Side-chain swaps in a minibinder against a DUF433 protein

The target is a bacterial DUF433 domain-containing protein.

Target sequence: MRIQIPATVDLAKYIETSMFGDRPHIRGRRVPVATIVHSACSQQWGVSELAYQFSLSEAEVLAALLYYEEHKGDIEAQEMVYQAELDRMNGLYGKD

Starting binder: MSEKEIKKRLRIFAKSLVKLVLEGKMRAGEAIDSIVKTVKIAYKGKSEKMIEKLIQYADDNFNKMLIENPNQ

Predicted starting complex, target first:
Amino acid sequence: MRIQIPATVDLAKYIETSMFGDRPHIRGRRVPVATIVHSACSQQWGVSELAYQFSLSEAEVLAALLYYEEHKGDIEAQEMVYQAELDRMNGLYGKD
Amino acid sequence: MSEKEIKKRLRIFAKSLVKLVLEGKMRAGEAIDSIVKTVKIAYKGKSEKMIEKLIQYADDNFNKMLIENPNQ
């Protein structure tokens, strides 16, 4: 019988913002939370496939998915700004 | 080589890596590692800040192209 369930999950064990700007990412890795979530949606990758693709444990993948749900608005707003700037920069180089 | 030309080459490189991932010949994490290694080697004469900027640019293009091209 379980005595108590923790009031919060400590996502800082798995997620940080220290390596490149303010983008939340897997601790110690260049794998943003947004990349995990958006790749899962676009490629229809489940937890095991995400773990394989990004060389992560399933715990790390689940932490990223939970983190996204807790910070969805902020993450998507940040990603929209990044994508708009990337599109602007890519448009400056043209296409052959 | 200008920064504009470098960025064009990085977009082409990122696109080639997406193709390998979608074909199952490379994992997405391996592609990200390849970007980091390739930029550091190819542009080792650049400042550390510029190298990080170029890595981020290539990584952003890789992620964008991966997301825009769902695997069927």
């Amino acid at each position: 019988m379980r005595i108590q369930i923790p009031a919060t999950v400590d996502l800082a064990k798995y997620i940080e913002t220290s390596m490149f700007g303010d983008r939340p990412h897997i601790r110690g890795r260049r794998v943003p939370v947004a990349t995990i979530v958006h790749s899962a949606c676009s490629q229809q990758w489940g937890v095991s496939e995400l773990a394989y693709q990004f060389s992560l444990s399933e715990a790390e993948v689940l932490a990223a998915l939970l983190y996204y749900e807790e910070h969805k608005g902020d993450i998507e707003a940040q990603e929209m700004v990044y994508q708009a700037e990337l599109d602007r920069m890519n448009g400056l180089y043209g296409k052959d | 080589m200008s920064e504009k030309e470098i960025k064009k080459r990085l977009r082409i490189f990122a696109k080639s890596l997406v193709k390998l991932v979608l074909e199952g010949k490379m994992r997405a994490g391996e592609a990200i590692d390849s970007i980091v290694k390739t930029v550091k080697i190819a542009y080792k004469g650049k400042s550390e800040k510029m190298i990080e900027k170029l890595i981020q640019y290539a990584d952003d293009n890789f992620n964008k192209m991966l997301i825009e091209n769902p695997n069927q």

All structures and binding effects here are computed, and would need experiments to confirm them.

The first step is Asn61→Thr, in the binder's third helix, where asparagine packs on target Leu86 and hydrogen-bonds to Asn90. Versus the starting design, the variant is predicted to be the weaker binder. Threonine only grazes Leu86, perhaps because it is shorter, and binder Asp60 also leaves that leucine. The starting design remains the current lead.

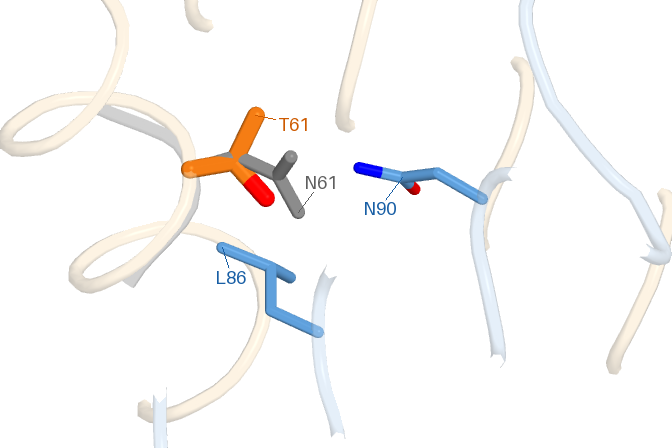
Asn61→Thr beside target Leu86 and Asn90, with the old side chain gray, the new one orange and target residues blue. Dashes in these pictures mark polar contacts in a single prediction; the discussion ignores those that don't recur across predictions.

Next comes Lys7→Tyr/Lys64→Arg. Lys7, in the first helix, rests on target Tyr93; Lys64, in the third, packs on Leu86 and forms a salt bridge with Asp87. With both swaps in place, the binder is predicted to hold the target more tightly, and it becomes the current lead. Tyr7 covers target Met89 as well as Tyr93. Arg64, with more hydrogen-bond donors than lysine, keeps the old contacts and adds bonds to the side chain and backbone of Gln83. Either swap could be responsible, and the gain comes despite binder Asn61 losing its contacts.

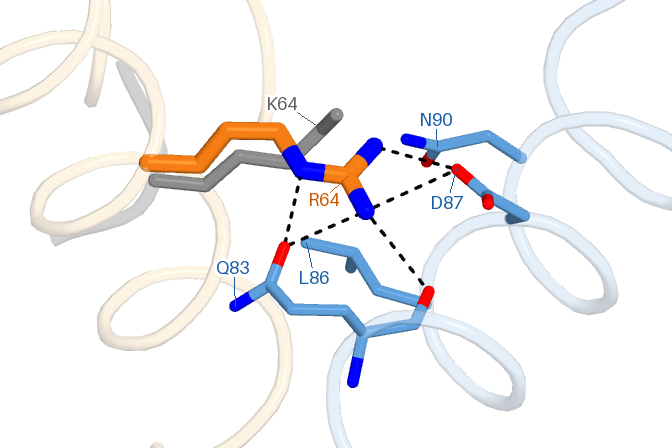
Lys64→Arg with target Gln83, Leu86, Asp87 and Asn90.

Ile67→Val shortens a third-helix side chain that packs on target His38. The computed effect on binding is essentially null. Valine still reaches His38, so the missing carbon seems dispensable. The current lead keeps isoleucine.

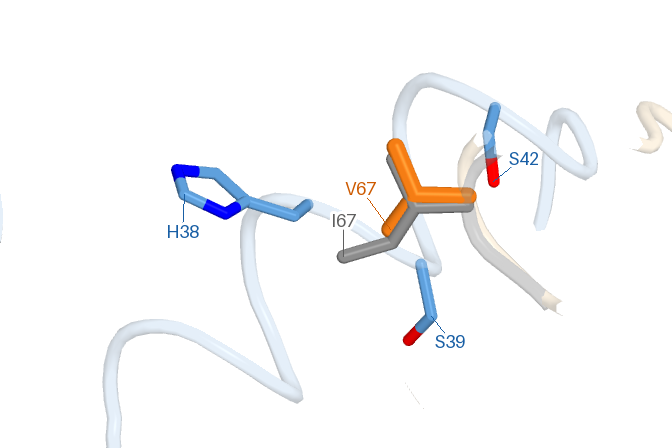
Ile67→Val with target His38, Ser39 and Ser42.

Leu66→Tyr/Pro70→Phe brings two rings to the binder's C-terminal end. Leu66 packs on target Gln43 and bonds to it through the backbone, while Pro70 brushes Ser42 and Gln43. The pair is predicted to impair binding and is dropped. Phe70 does pack on those two residues, but Tyr66 gives up Gln43 for glancing contacts, and binder Ala28 leaves target Trp45. The added bulk may disturb the fit.

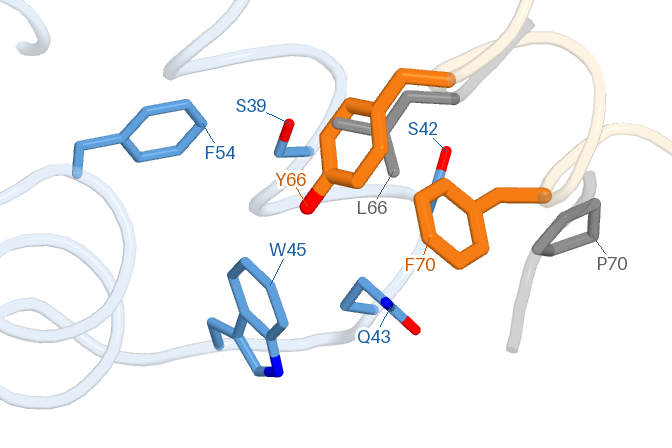
Leu66→Tyr/Pro70→Phe with target Ser39, Ser42, Gln43, Trp45 and Phe54.

In Glu3→Leu/Ala28→Val, the first-helix glutamate hydrogen-bonds to target Tyr93. The alanine, in the second helix, packs on target Trp45 and Phe54 and bonds through its backbone to Gln53. Under these swaps, predicted affinity moves upward, and both enter the current lead. Leu3 lies against Tyr93, while Val28 keeps alanine's contacts and adds packing on Gln53. More nonpolar surface against aromatic rings is a plausible reason, though the two contributions cannot be separated.

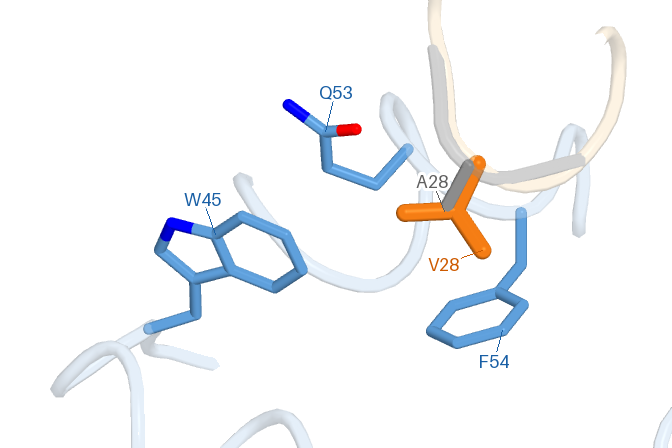
Ala28→Val with target Trp45, Gln53 and Phe54.

Asn71→Asp puts a charge in the binder's tail, where Asn71 makes a backbone hydrogen bond to target Gln43. By the model's reckoning, this is a weaker binder than the current lead, so asparagine stays. Aspartate finds no lasting contact, and binder Asn69 also lets go of Gln43. The charge may favor a tail that points into solvent.

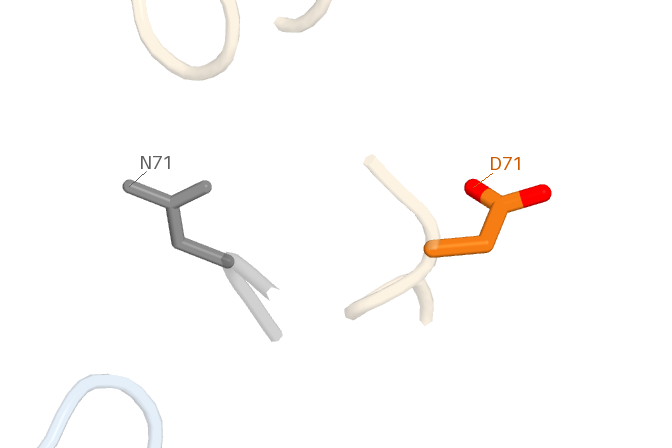
Asn71→Asp, with the old binder laid onto the new pose and no target residue near enough to draw.

Tyr7→Phe removes the hydroxyl from the binder ring that lies on target Met89 and Tyr93. Versus the current lead, the variant is predicted to be about as good a binder. Phenylalanine packs on the same pair, suggesting that the hydroxyl adds little. Tyrosine is retained.

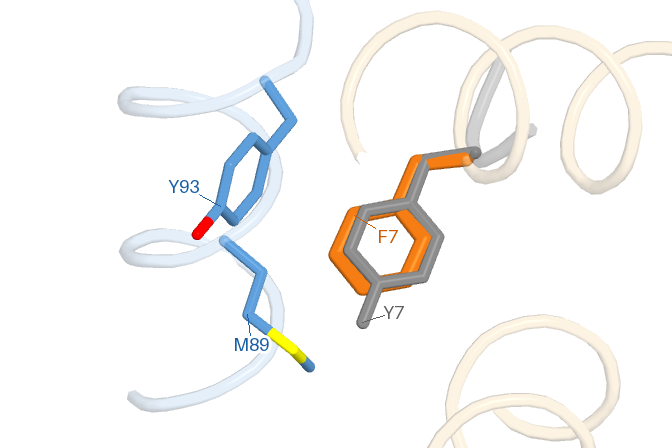
Tyr7→Phe with target Met89 and Tyr93.

The next step is Arg11→Leu/Ile67→Tyr. Arg11, in the first helix, bonds to the backbone of target Tyr93 and Gly94 and pairs with Asp96; Ile67 now touches both His38 and Ser42. So changed, the binder is expected to bind far more loosely, and neither swap is kept. Leucine cannot make arginine's polar bonds and only packs on Gly94, while Tyr67 retains His38 but loses Ser42. Either loss could matter.

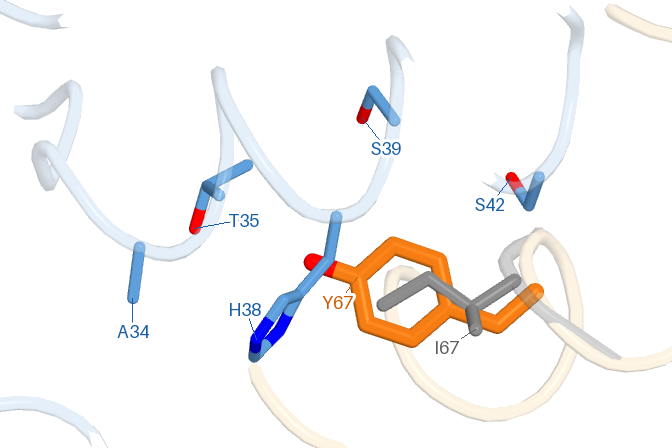
Ile67→Tyr with target Thr35, His38, Ser39 and Ser42.

Arg64→His/Ile67→Ala alters the binder residues that span target Gln83, Leu86 and Asp87, and His38 and Ser42, respectively. The computed effect is strongly unfavorable, and the current lead stands. Histidine, shorter and mostly uncharged, still meets Gln83 and Leu86 but loses the Asp87 salt bridge and the bond to Gln83's backbone. Alanine leaves His38 and hardly reaches Ser42. Both side chains may simply be too short.

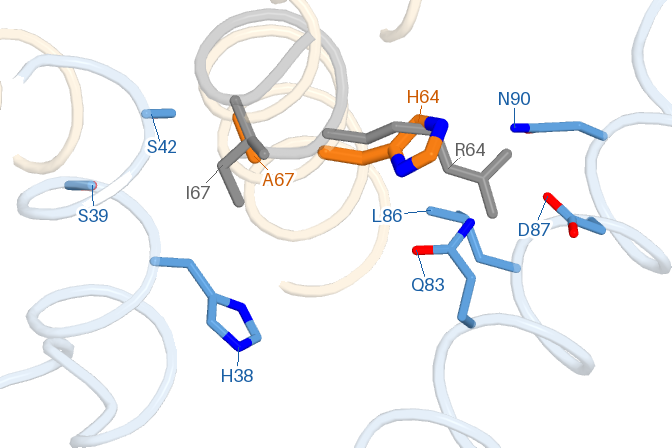
Arg64→His/Ile67→Ala with target His38, Ser42, Gln83, Leu86 and Asp87.

In Lys8→Asn/Tyr57→Val, the first-helix lysine only skims target Asp96, whereas the third-helix tyrosine packs on Leu86, Met89 and Asn90 and hydrogen-bonds to Asn90. This pair is predicted to impair binding and is set aside. Asn8 stays marginal, and Val57 keeps only Met89. Losing the hold on target Asn90 is one possible cause, though neither swap is isolated.

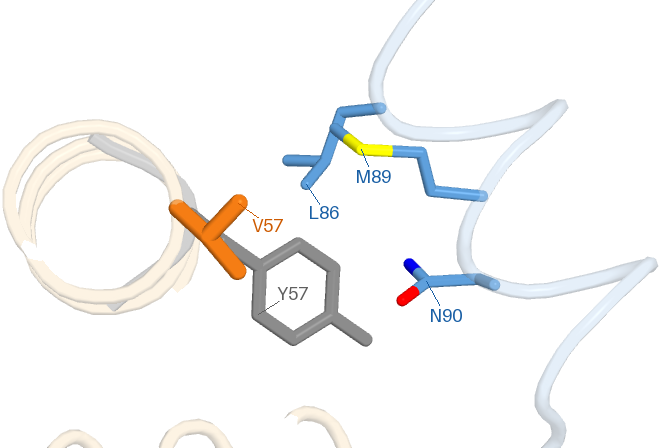
Tyr57→Val with target Leu86, Met89 and Asn90.

Tyr57→Leu/Arg64→Tyr replaces that same binder tyrosine, along with the arginine that links to target Gln83 and Asp87. Predicted affinity moves sharply downward, so both are discarded. Leu57 touches only Met89, and Tyr64 packs on Gln83 and Leu86 without hydrogen bonds or a salt bridge. Binder Tyr7 picks up a bond to Asn90, evidently not enough. Packing seems a poor substitute for polar bonds on this target helix.

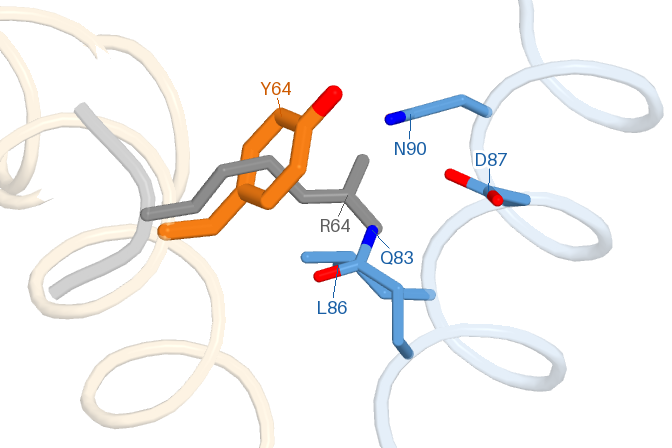
Arg64→Tyr with target Gln83, Leu86, Asp87 and Asn90.

Tyr57→Asn, on its own, removes the binder ring from target Leu86, Met89 and Asn90. By the model's reckoning, the variant binds about as well as the current lead, which is unchanged. Asn57 makes only faint contacts, but binder Asn61 regains its bond to Asn90 and may compensate. The ring is therefore replaceable, at least by this small polar residue.

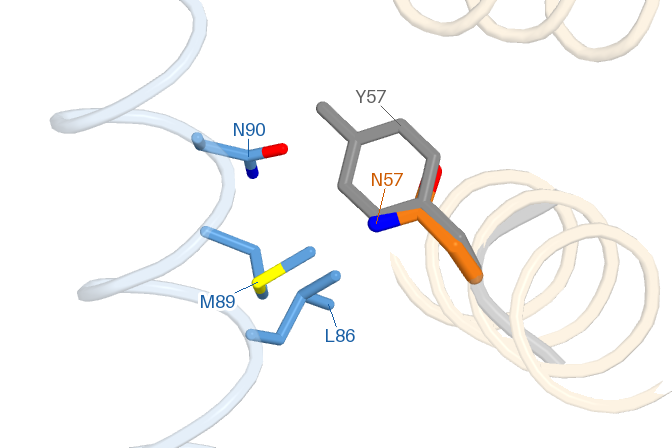
Tyr57→Asn with target Leu86, Met89 and Asn90.

Asn63→Ala trims a third-helix residue that by now only brushes target Thr35. Versus the current lead, the variant is predicted to be the stronger binder, and it takes over. Alanine hardly touches Thr35 either, and the gains lie elsewhere: binder Asp59 pairs with target Arg30, and binder Ile67 packs on Ser39 and makes a backbone bond to Ser42. Alanine favors helices and may let this one settle closer.

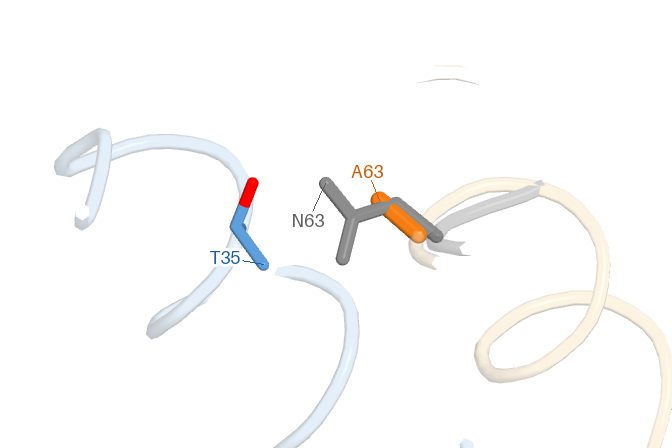
Asn63→Ala with target Thr35.

Met1→Pro/Gln56→Asp changes the binder's first residue, which has no lasting contact, and a third-helix glutamine that hydrogen-bonds to target Arg30. With these swaps, the binder is expected to bind much as before, and they are not carried forward. Pro1 stays clear, and Asp56 forms a salt bridge. Target Arg30 already has binder Glu52 and Asp59 as partners, so a third acid may add little.

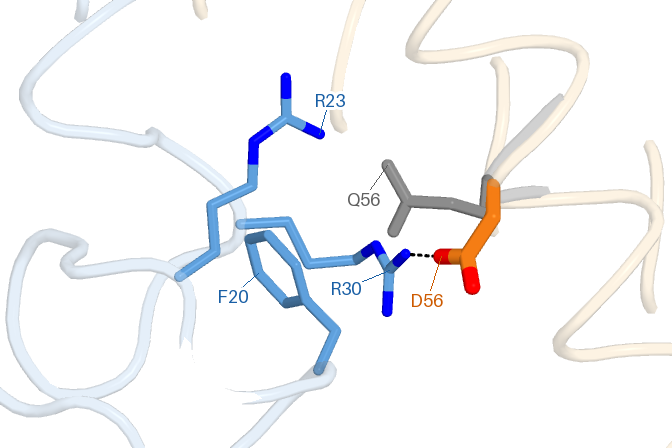
Gln56→Asp with target Phe20, Arg23 and Arg30.

Next is Gly29→Ala/Asp59→Leu. Gly29, in the binder's second helix, bonds backbone to backbone with target Gln53, and Asp59 pairs with target Arg30. The computed effect is strongly unfavorable, and the pair is rejected. The variant cannot be placed reliably on the target, so there are no new contacts to interpret, and this step alone cannot say which swap is at fault.

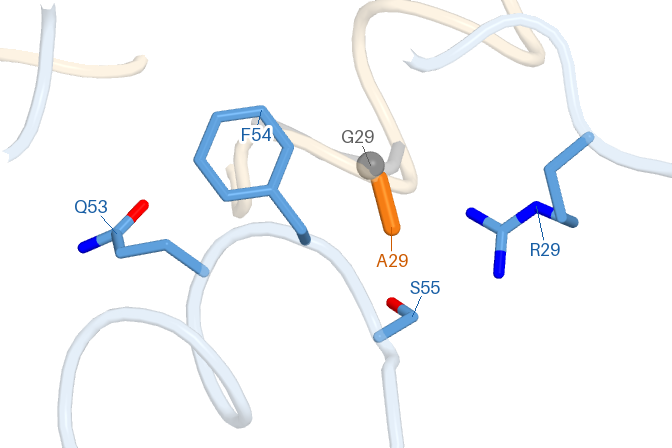
Gly29→Ala, with the variant laid onto the earlier design's pose, beside target Arg29, Gln53, Phe54 and Ser55.

Lys53→Arg/Asp59→Leu again removes the acid facing target Arg30, this time alongside a third-helix lysine with no lasting contact. The combination is predicted to impair binding severely and is also dropped. Arg53 stays off the target, Leu59 merely grazes target Ile3, and binder Gln56 loses its bond to Arg30. Leu59 is common to two large losses, making it the likely cause, although it is never tested alone.

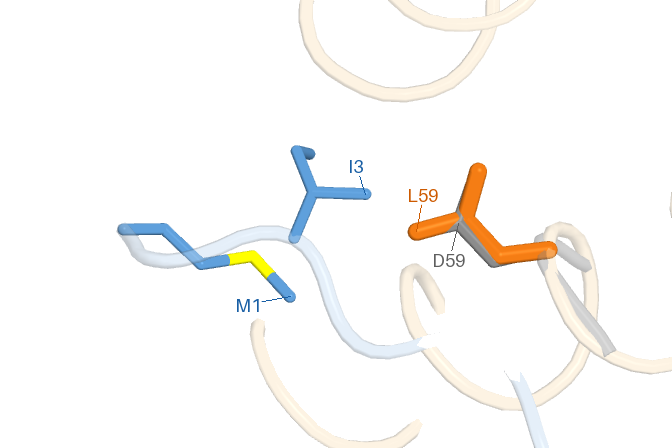
Asp59→Leu, with the old binder laid onto the new pose, beside target Met1 and Ile3.

In Glu52→Asp/Tyr57→Arg, the third-helix glutamate forms a salt bridge with target Arg30, and the tyrosine covers Leu86, Met89 and Asn90. Under these swaps, predicted affinity moves downward, and the current lead stays. Asp52 keeps the bridge, but Arg57 only skims Leu86 and Met89, and no new bond to Asn90 replaces tyrosine's.

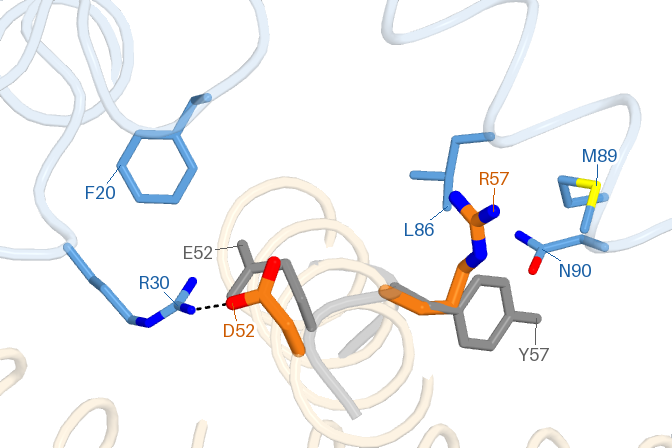
Glu52→Asp/Tyr57→Arg with target Arg30, Leu86, Met89 and Asn90.

Glu52→Asp alone shortens that binder partner of target Arg30. By the model's reckoning, the variant is about as good as the current lead, which keeps glutamate. The salt bridge survives, so either acid seems to serve. This points to Arg57 as the source of the preceding loss.

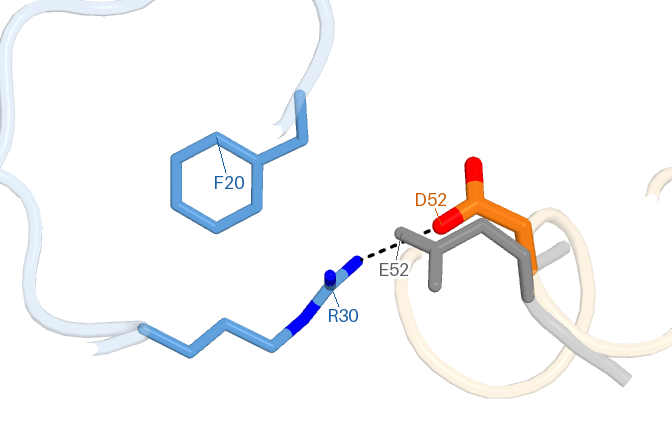
Glu52→Asp with target Phe20 and Arg30.

Gly29→Ala/Lys49→Glu revisits the binder glycine bonded to target Gln53, together with a third-helix lysine that makes no lasting contact. Versus the current lead, the variant is predicted to be the stronger binder, and both swaps are kept. Ala29 preserves the backbone bond and adds packing on target Phe54 and Ser55, while Glu49 stays off the target. The added methyl is a plausible contributor, though the charge reversal may also help. Binder Asp59 now packs on Arg30 without a salt bridge, so the earlier trouble with leucine probably involves more than losing that bridge.

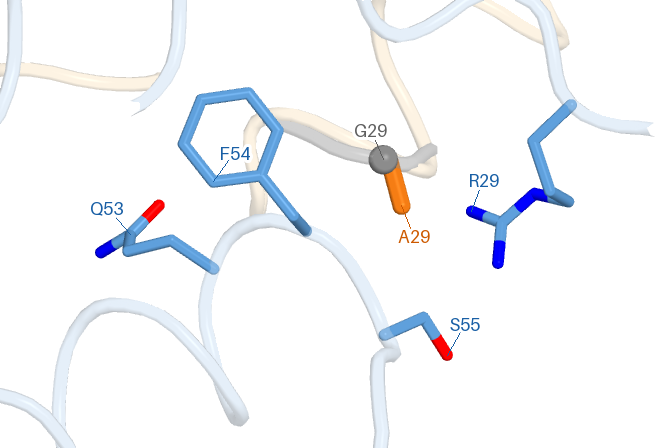
Gly29→Ala with target Arg29, Gln53, Phe54 and Ser55.

This variant is the best design overall, with a confidently modelled interface and far better predicted binding than the start. It carries Glu3→Leu/Lys7→Tyr/Ala28→Val/Gly29→Ala/Lys49→Glu/Asn63→Ala/Lys64→Arg.

Final binder: MSLKEIYKRLRIFAKSLVKLVLEGKMRVAEAIDSIVKTVKIAYKGKSEEMIEKLIQYADDNFARMLIENPNQ

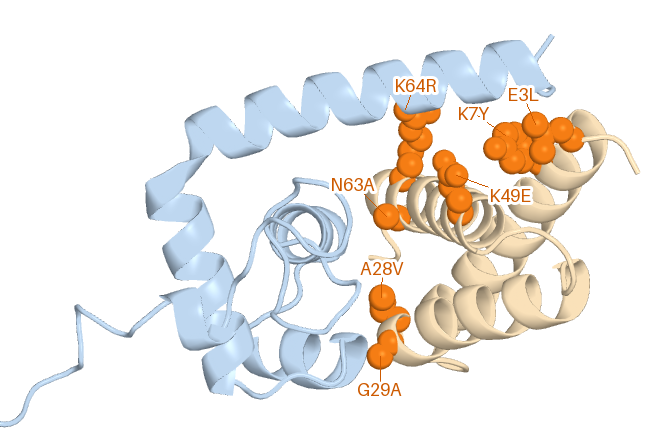
The whole final complex, with the target pale blue, the binder pale orange and side chains that differ from the start as orange spheres.

For this target, the predictions favor nonpolar packing on its aromatic residues: leucine at binder position 3 and a ring at 7 against Tyr93, and valine at 28 and alanine at 29 against Phe54, with their backbone bonds to Gln53 intact. Isoleucine or valine suits binder position 67 against target His38, and alanine suits 63.

Elsewhere they favor polar partners: arginine at binder position 64 for target Gln83 and Asp87, arginine at 11 for the backbone near Tyr93, and tyrosine or asparagine at 57 with asparagine at 61 for Asn90. Around target Arg30, they favor an acid at binder position 52, glutamine or aspartate at 56, and aspartate at 59.

The predictions argue against threonine at binder position 61 and aspartate at 71. On the evidence of paired swaps, they also disfavor leucine at 11 or 59, valine, leucine or arginine at 57, histidine or tyrosine at 64, alanine or tyrosine at 67, and rings at 66 and 70 together.